Nanobody mutations against dephospho-CoA kinase, worked through one design at a time

The target is dephospho-CoA kinase from the Bacteroidota/Chlorobiota group.

Target sequence: MGVTGGIGSGKSLVCSLFQKLDVPVLSADDIAKDLMTNDAGLRKALVRLLGSETYLPDGSLNRKVIAEKIFSAPALQKKVNALVHPKVTLEIERRMNALDGHSPYVIVEAALMYEAGLDALLDAVVVVDAEADVRIQRVMERDHTTRADVMKRMDAQWSNKRKIQEAEYVLRNDGSIRELGHNVRFLHTLFTNIAQQEPA
Starting nanobody, numbered straight along the chain: EVQLVESGGGLVQTGDSLRLSCAASGSDYEIFAMAWFRQAPGKQRELVARVTPTGRTKYADFAKVRFTISRDTAKQTVYLQMSSLRPEDTAVYYCAVYVGSRRYWGQGTQVTVSS

This is the structural model for those sequences.
Amino acid sequence: MGVTGGIGSGKSLVCSLFQKLDVPVLSADDIAKDLMTNDAGLRKALVRLLGSETYLPDGSLNRKVIAEKIFSAPALQKKVNALVHPKVTLEIERRMNALDGHSPYVIVEAALMYEAGLDALLDAVVVVDAEADVRIQRVMERDHTTRADVMKRMDAQWSNKRKIQEAEYVLRNDGSIRELGHNVRFLHTLFTNIAQQEPA
Amino acid sequence: EVQLVESGGGLVQTGDSLRLSCAASGSDYEIFAMAWFRQAPGKQRELVARVTPTGRTKYADFAKVRFTISRDTAKQTVYLQMSSLRPEDTAVYYCAVYVGSRRYWGQGTQVTVSS
């Protein structure tokens, strides 16, 4: 099962609630960072594309330089994504296979679920949604940033409306944590029943 | 540019079996997933089945029992074994491949199931 949602939708909170129900959660964003840091082939390709300053002297990612280079360069961002997304997708599948038999289902969390084609890997997708103003306010407070900056980041993704049209499930996060918890438990029961009806 | 060559469609009778195949070539990037979709006249294109490089499968509800998707990764070829065919299975069947966020489509092959 996949969990996605636009910036500020509350995707991470939803995933933490599934984790409390003992459902394994794979973070595509964390896997992407790990691969960009540690995969030798990807490091070489990124240096060739973005330059040697892509990595700090200690070998870690220079996230500031990467962000600056791709911020106003859509063609460059597209090339970076073309290098990264295939490796992330394969690593997620490898980890899903390693988890077979440990849980009725697993969650794959990704902000760029559809943008990266990760939905092709999954049985179904849950879109976490909230009103645009709610999402903007959450991000401004979280990141100590401006409304204009948040709106630029939102424009770089598929709209939530488009994601909702593609997804099998929508989970609203406009209300209380208690209401959200009830909805997550409902989905957990549903997904467990579906998984028990499917042969391996 | 990905090129897809589909085969195996045709006219059959209710209860018959058919095997569709699709070979993919020409991708600059690794093909991740391969799939079959179908589109009946006046309907939207819908997933029939999808298979990943390690053999993980997904089936539409109508296909779970009667259809089997399989893949030969060395040949980059996907198959759809269809059994117990019904008139409602009549559609154009499309091969699809996933390369990153892009989905490439075949030309489609007609399957017609008569009463």

The structures and every effect on binding described here were computed with a structure prediction model, not measured in a lab.

1. The first design carried E30I in CDR1. In the starting nanobody, which was the template here, Glu30 sat at the edge of the interface and made only a light contact with the target's Leu90. Carrying E30I, the binder was predicted to bind worse than the template, so Glu30 stayed. The model did not place Ile30 confidently, so there are no new contacts to read. A greasy side chain near a leucine sounds reasonable on paper, and the contacts do not explain why it fell short.

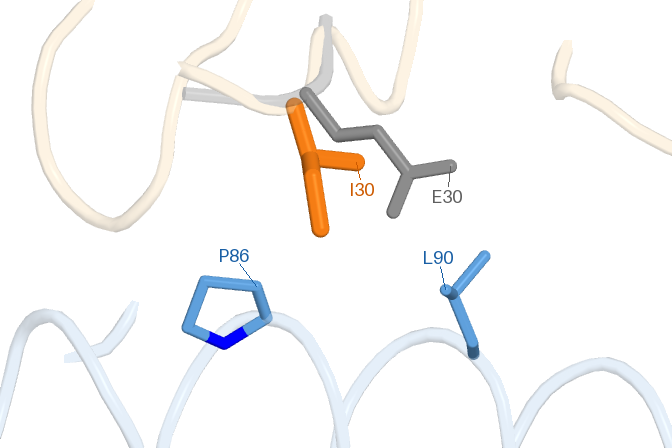
Close-up of E30I with the old side chain in gray, the new one in orange and the target's Pro86 and Leu90 in blue. Each close-up shows one of several predicted models, with close polar atoms joined by dashes; the text follows the consensus of the predictions, so the two can differ.

2. Next came S101Y in CDR3. Ser101 was a small residue resting against the target's Ala116. Scored with S101Y, the verdict was a predicted loss, and the template kept its serine. Tyr101 had no reliable position in the model. The likely problem is size: a small side chain already lay against a small alanine, and a bulky ring may not have fitted in the same space.

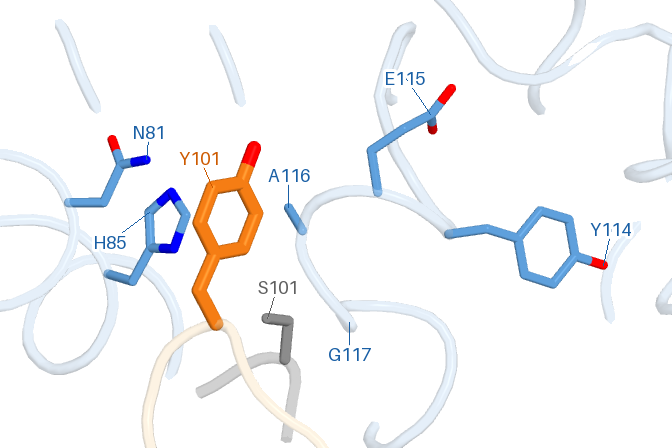
Close-up of S101Y with the target's Asn81, His85, Tyr114, Glu115, Ala116 and Gly117.

3. This design combined T54G in CDR2 with Y98W in CDR3. Thr54 hydrogen-bonded to the target's Glu93 and Asn97 and also lay against Glu93, while Tyr98 packed on Ala120. As a result of the two mutations, affinity was predicted to decrease, and neither was kept. Both new residues were modelled without confidence. Glycine has no side chain with which to replace the threonine's hydrogen bonds, which probably hurt, but the design does not show how much of the loss came from Trp98.

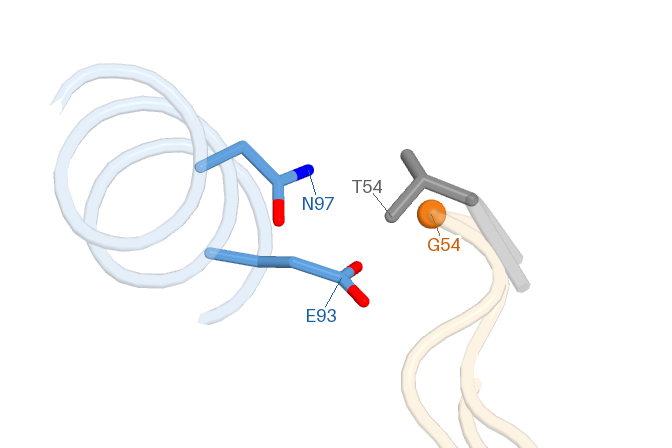
Close-up of T54G with the target's Glu93 and Asn97.

4. P53Q changed the neighboring CDR2 position. Pro53 did little in the template beyond grazing the target's Glu93. The P53Q variant was predicted to bind the target more avidly than the template, and it became the new template. Gln53 now packed against Leu90. The probable reason is reach: glutamine is longer and more flexible than proline, so it could cover a target residue that proline had left alone.

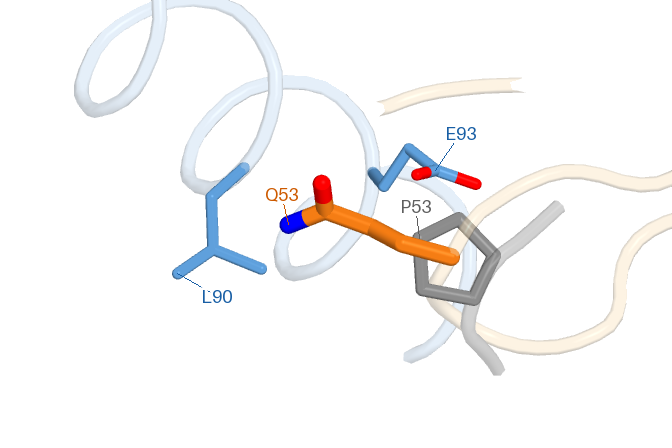
Close-up of P53Q with the target's Leu90 and Glu93.

5. With Gln53 in place, A33V was tried in CDR1. Ala33 was close to the target's Ala120 but hardly in contact with it. For the A33V variant, binding to the target was predicted to improve, and the valine was carried forward. Val33 packed on Ala120. Nearby, the binder's Arg50 gained a hydrogen bond to the backbone of Leu121 and gave up its own packing on Ala120. The slightly larger nonpolar side chain probably filled space that alanine had left open.

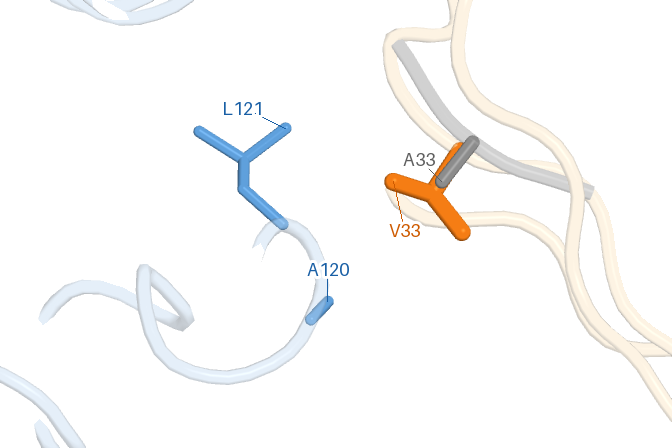
Close-up of A33V with the target's Ala120 and Leu121.

6. The next mutation was F32H, also in CDR1. In the template, which now held Gln53 and Val33, Phe32 packed against the target's His85, Thr89 and Leu121. The binder was changed by F32H, and what followed for binding was a large predicted impairment. Phe32 was retained. His32 could not be placed with confidence. Histidine is smaller and more polar than phenylalanine, so it was probably a poorer filler for this partly greasy contact.

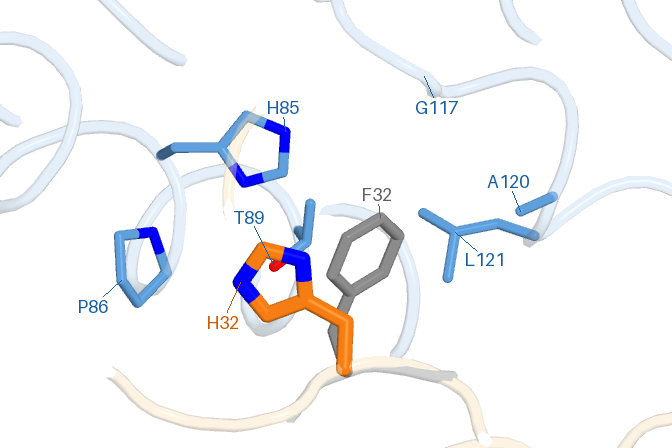
Close-up of F32H, laid onto the earlier design's pose, with the target's His85, Pro86, Thr89, Gly117, Ala120 and Leu121.

7. R102K was a conservative swap in CDR3. Arg102 sat near the target's Lys78, two positive charges close together, which is not a favorable pairing. Carrying R102K, the binder was predicted to bind about as well as the template, and the arginine stayed. Lys102 held no lasting contact with the target. The mutation kept the positive charge and gave up no favorable contact, which probably explains why so little changed.

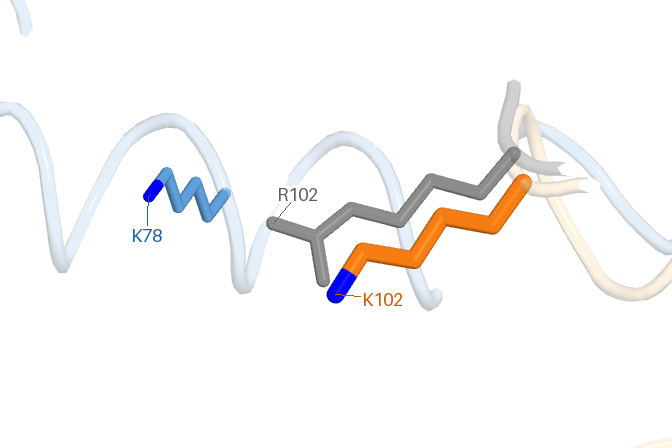
Close-up of R102K with the target's Lys78.

8. T52I went into the middle of CDR2. Thr52 hydrogen-bonded to the target's Glu93 and packed on both Glu93 and Leu121. Scored with T52I, the verdict was a large predicted loss, so Thr52 remained in the template. Ile52 had no trustworthy placement. Isoleucine is about as bulky as this site might tolerate and could suit Leu121, but its side chain cannot hydrogen-bond to Glu93, and that is the likeliest cost.

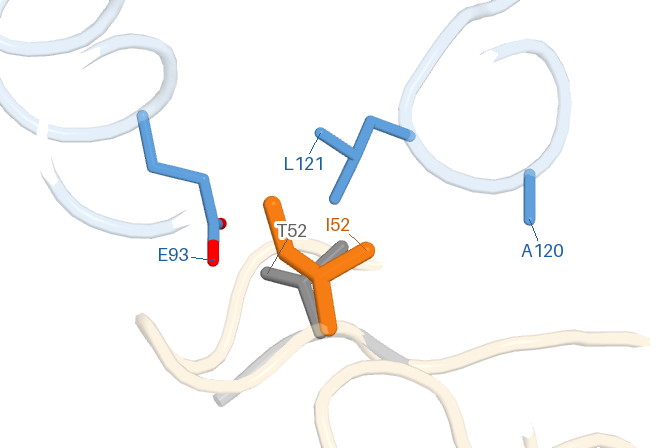
Close-up of T52I, laid onto the earlier design's pose, with the target's Glu93, Ala120 and Leu121.

9. T54R returned to position 54, this time as a single mutation. Thr54 still hydrogen-bonded to the target's Glu93 and Asn97 and packed on Glu93. As a result of T54R, affinity was predicted to decrease sharply, and the threonine was kept. The model was unsure where Arg54 would go. A positive charge beside Glu93 looks attractive, but arginine is far larger than threonine, and its bulk may have outweighed any charge benefit.

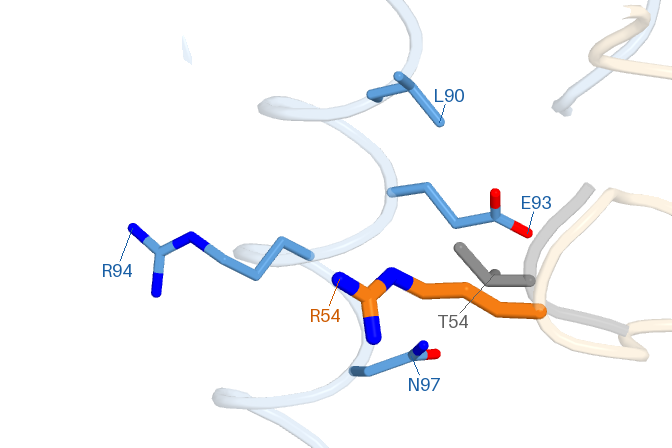
Close-up of T54R with the target's Leu90, Glu93, Arg94 and Asn97.

10. This design paired Y29N in CDR1 with T52N in CDR2. Tyr29 packed on the target's Ala82, and Thr52 made its hydrogen bond to Glu93 while packing on Glu93 and Leu121. The double variant was predicted to bind the target far less avidly than the template, which was left unchanged. Neither asparagine was placed confidently. Asparagine is polar and could in principle hydrogen-bond, so a simple loss of polarity does not account for the result at position 52. The two mutations came together, and their shares cannot be separated.

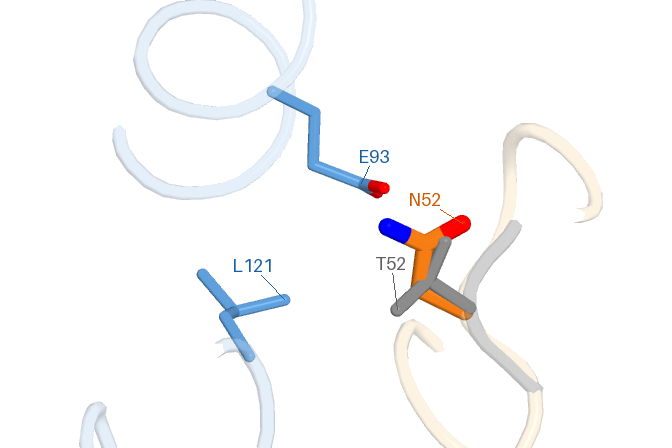
Close-up of T52N, laid onto the earlier design's pose, with the target's Glu93 and Leu121.

11. F32L tested a nonpolar replacement for Phe32, which packed on the target's His85, Thr89 and Leu121. For the F32L variant, binding to the target was predicted to deteriorate badly, and Phe32 stayed in the template. Leu32 still packed on Thr89 but no longer on His85 or Leu121. Being nonpolar was evidently not enough in the model. The likely shortfall is the missing aromatic ring, which had spread across more of the surface.

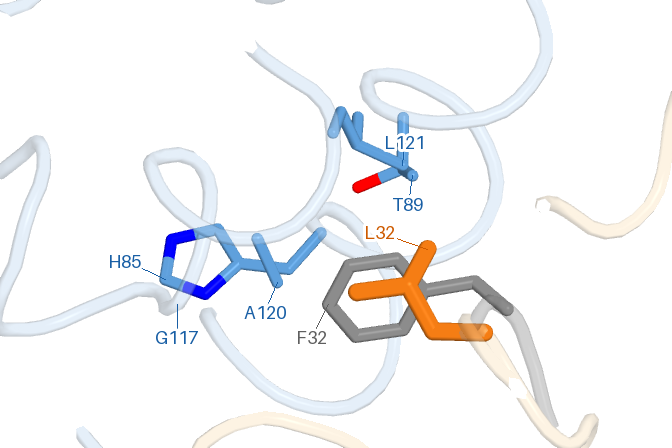
Close-up of F32L with the target's His85, Thr89, Gly117, Ala120 and Leu121.

12. T54N put a modestly sized polar residue in place of Thr54, the one hydrogen-bonded to the target's Glu93 and Asn97. The binder was changed by T54N, and what followed for binding was a large predicted impairment. The template kept Thr54. Asn54 had no dependable position. Since asparagine can also hydrogen-bond, polarity alone does not seem to satisfy this site; the particular size and shape of threonine may matter too.

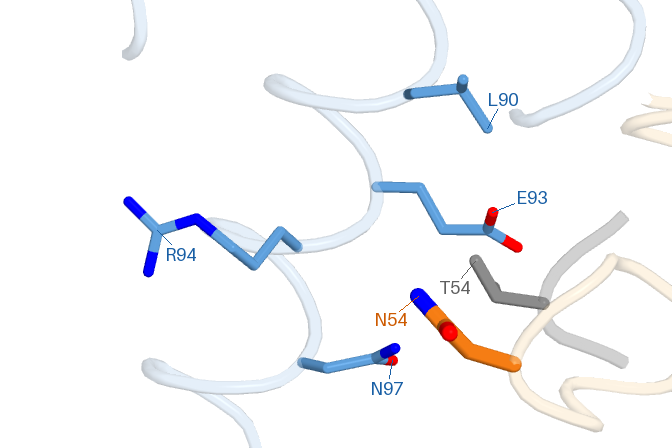
Close-up of T54N with the target's Leu90, Glu93, Arg94 and Asn97.

13. R56W replaced a charged residue near the end of CDR2. Arg56 formed a salt bridge with the target's Asp100, hydrogen-bonded to Asn97 and packed on Met96. Carrying R56W, the binder was predicted to bind far worse than the template, and Arg56 was retained. Trp56 was not confidently placed. Tryptophan might have suited Met96, but it has no positive charge to pair with Asp100, which is the most plausible reason for the drop.

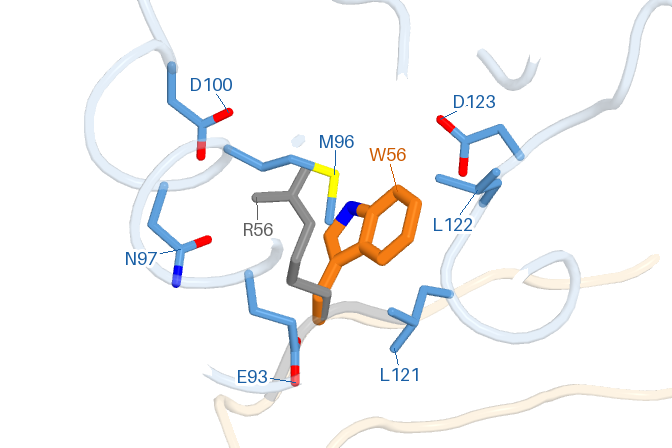
Close-up of R56W, laid onto the earlier design's pose, with the target's Glu93, Met96, Asn97, Asp100, Leu121, Leu122 and Asp123.

14. This design joined F32Y in CDR1 to Q53R in CDR2. Phe32 packed on the target's His85, Thr89 and Leu121, and Gln53 packed on Leu90. Scored with both mutations, the verdict was a large predicted loss, so the template held on to Phe32 and Gln53. Neither Tyr32 nor Arg53 settled into a confident position. Tyrosine keeps the aromatic ring, while arginine brings a new charge to a spot that had been packing on a leucine, but the contacts do not show which mutation did the damage.

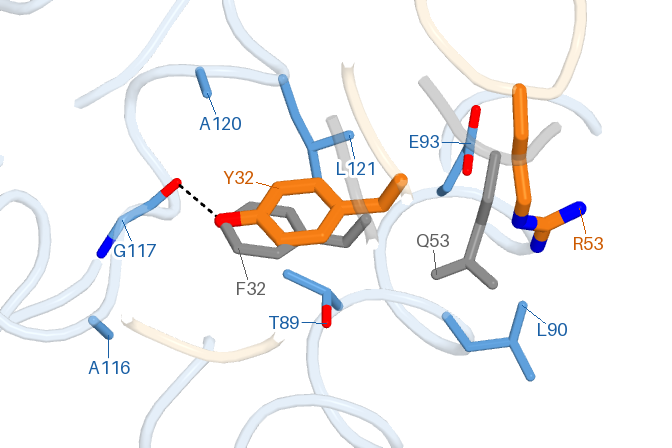
Close-up of F32Y and Q53R with the target's Thr89, Leu90, Glu93, Ala116, Gly117, Ala120 and Leu121.

15. F32Y appeared again, now with Y29S, both in CDR1. Tyr29 packed on the target's Ala82, and Phe32 covered His85, Thr89 and Leu121. As a result of the pair, affinity was predicted to increase, and both mutations entered the template. Tyr32 kept all of Phe32's contacts, added packing on Gly117 and hydrogen-bonded to that residue's backbone. Ser29 only skimmed Ala82 and Pro86. The added hydroxyl on an otherwise similar ring probably helped, though the part played by Y29S was not isolated.

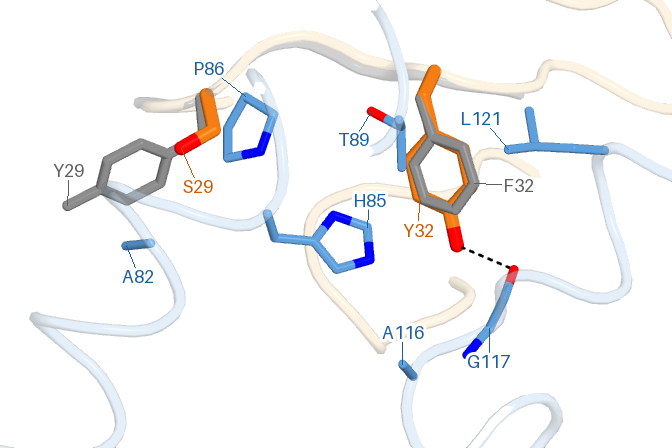
Close-up of F32Y and Y29S with the target's Ala82, His85, Pro86, Thr89, Ala116, Gly117 and Leu121.

16. R102K was then repeated on the updated template, where Arg102 again sat close to the target's Lys78 with like charges facing each other. The R102K variant was predicted to bind the target about as well as the template, so Arg102 stayed. Lys102 remained near Lys78, with the same unfavorable pairing. Swapping one positive charge for another probably left the local situation much as it was.

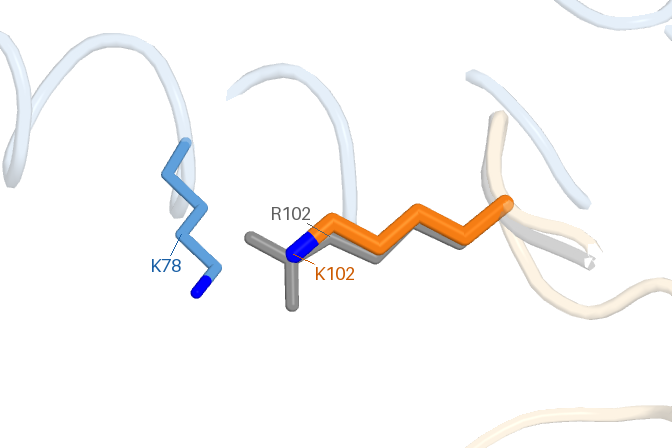
Close-up of R102K in the updated template with the target's Lys78.

The best design overall was the one from paragraph 15, carrying Y29S, F32Y, A33V and P53Q. It was predicted to bind far better than the starting nanobody, with a confidently modelled interface.

Final sequence: EVQLVESGGGLVQTGDSLRLSCAASGSDSEIYVMAWFRQAPGKQRELVARVTQTGRTKYADFAKVRFTISRDTAKQTVYLQMSSLRPEDTAVYYCAVYVGSRRYWGQGTQVTVSS

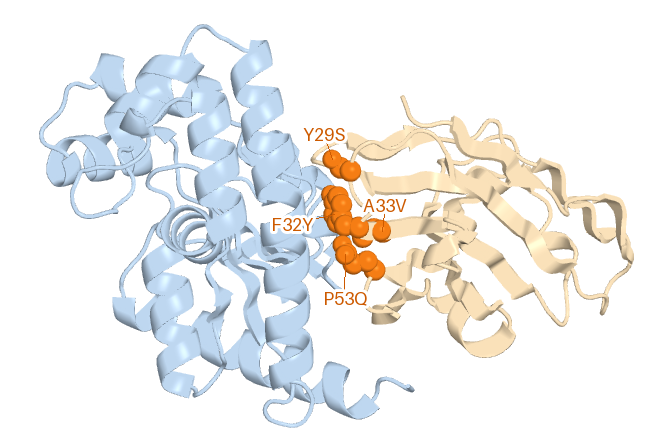
The whole final complex, with the target in pale blue, the binder in pale orange and the side chains that differ from the start as orange spheres.

What does this target want from a binder? The predictions favor a polar CDR2 set against the helix containing Glu93 and Asn97. Thr52 and Thr54 both hydrogen-bond there, and every replacement tried at either position was predicted to be worse, although T52N and T54G were each tested alongside another mutation. Position 56 favors a positive charge that can pair with Asp100; tryptophan was a poor substitute. At position 53, a flexible polar side chain that can lie on Leu90 looks better than proline. Arginine there remains doubtful, because it was tried only together with F32Y.

In CDR1, position 32 favors a large aromatic side chain over histidine or leucine. Tyrosine looks best when paired with Ser29, where it also reaches the backbone of Gly117, but its failure alongside Arg53 means the benefit depends on context. Position 33 favors a small nonpolar side chain with enough bulk to touch Ala120, as valine does.

Arg50 and Lys58 were never mutated, but both hydrogen-bond to the target's backbone around residues 120 to 123 in the final model, so they are sensible residues to leave alone. In CDR3, keep position 101 small beside Ala116. Position 102 tolerates arginine or lysine equally, and since both carry the same charge as nearby Lys78, an uncharged or acidic residue there is an untested idea. The main things to avoid are losing the hydrogen bonds to Glu93, losing the positive charge facing Asp100, and forcing bulk into places where a small residue already fits.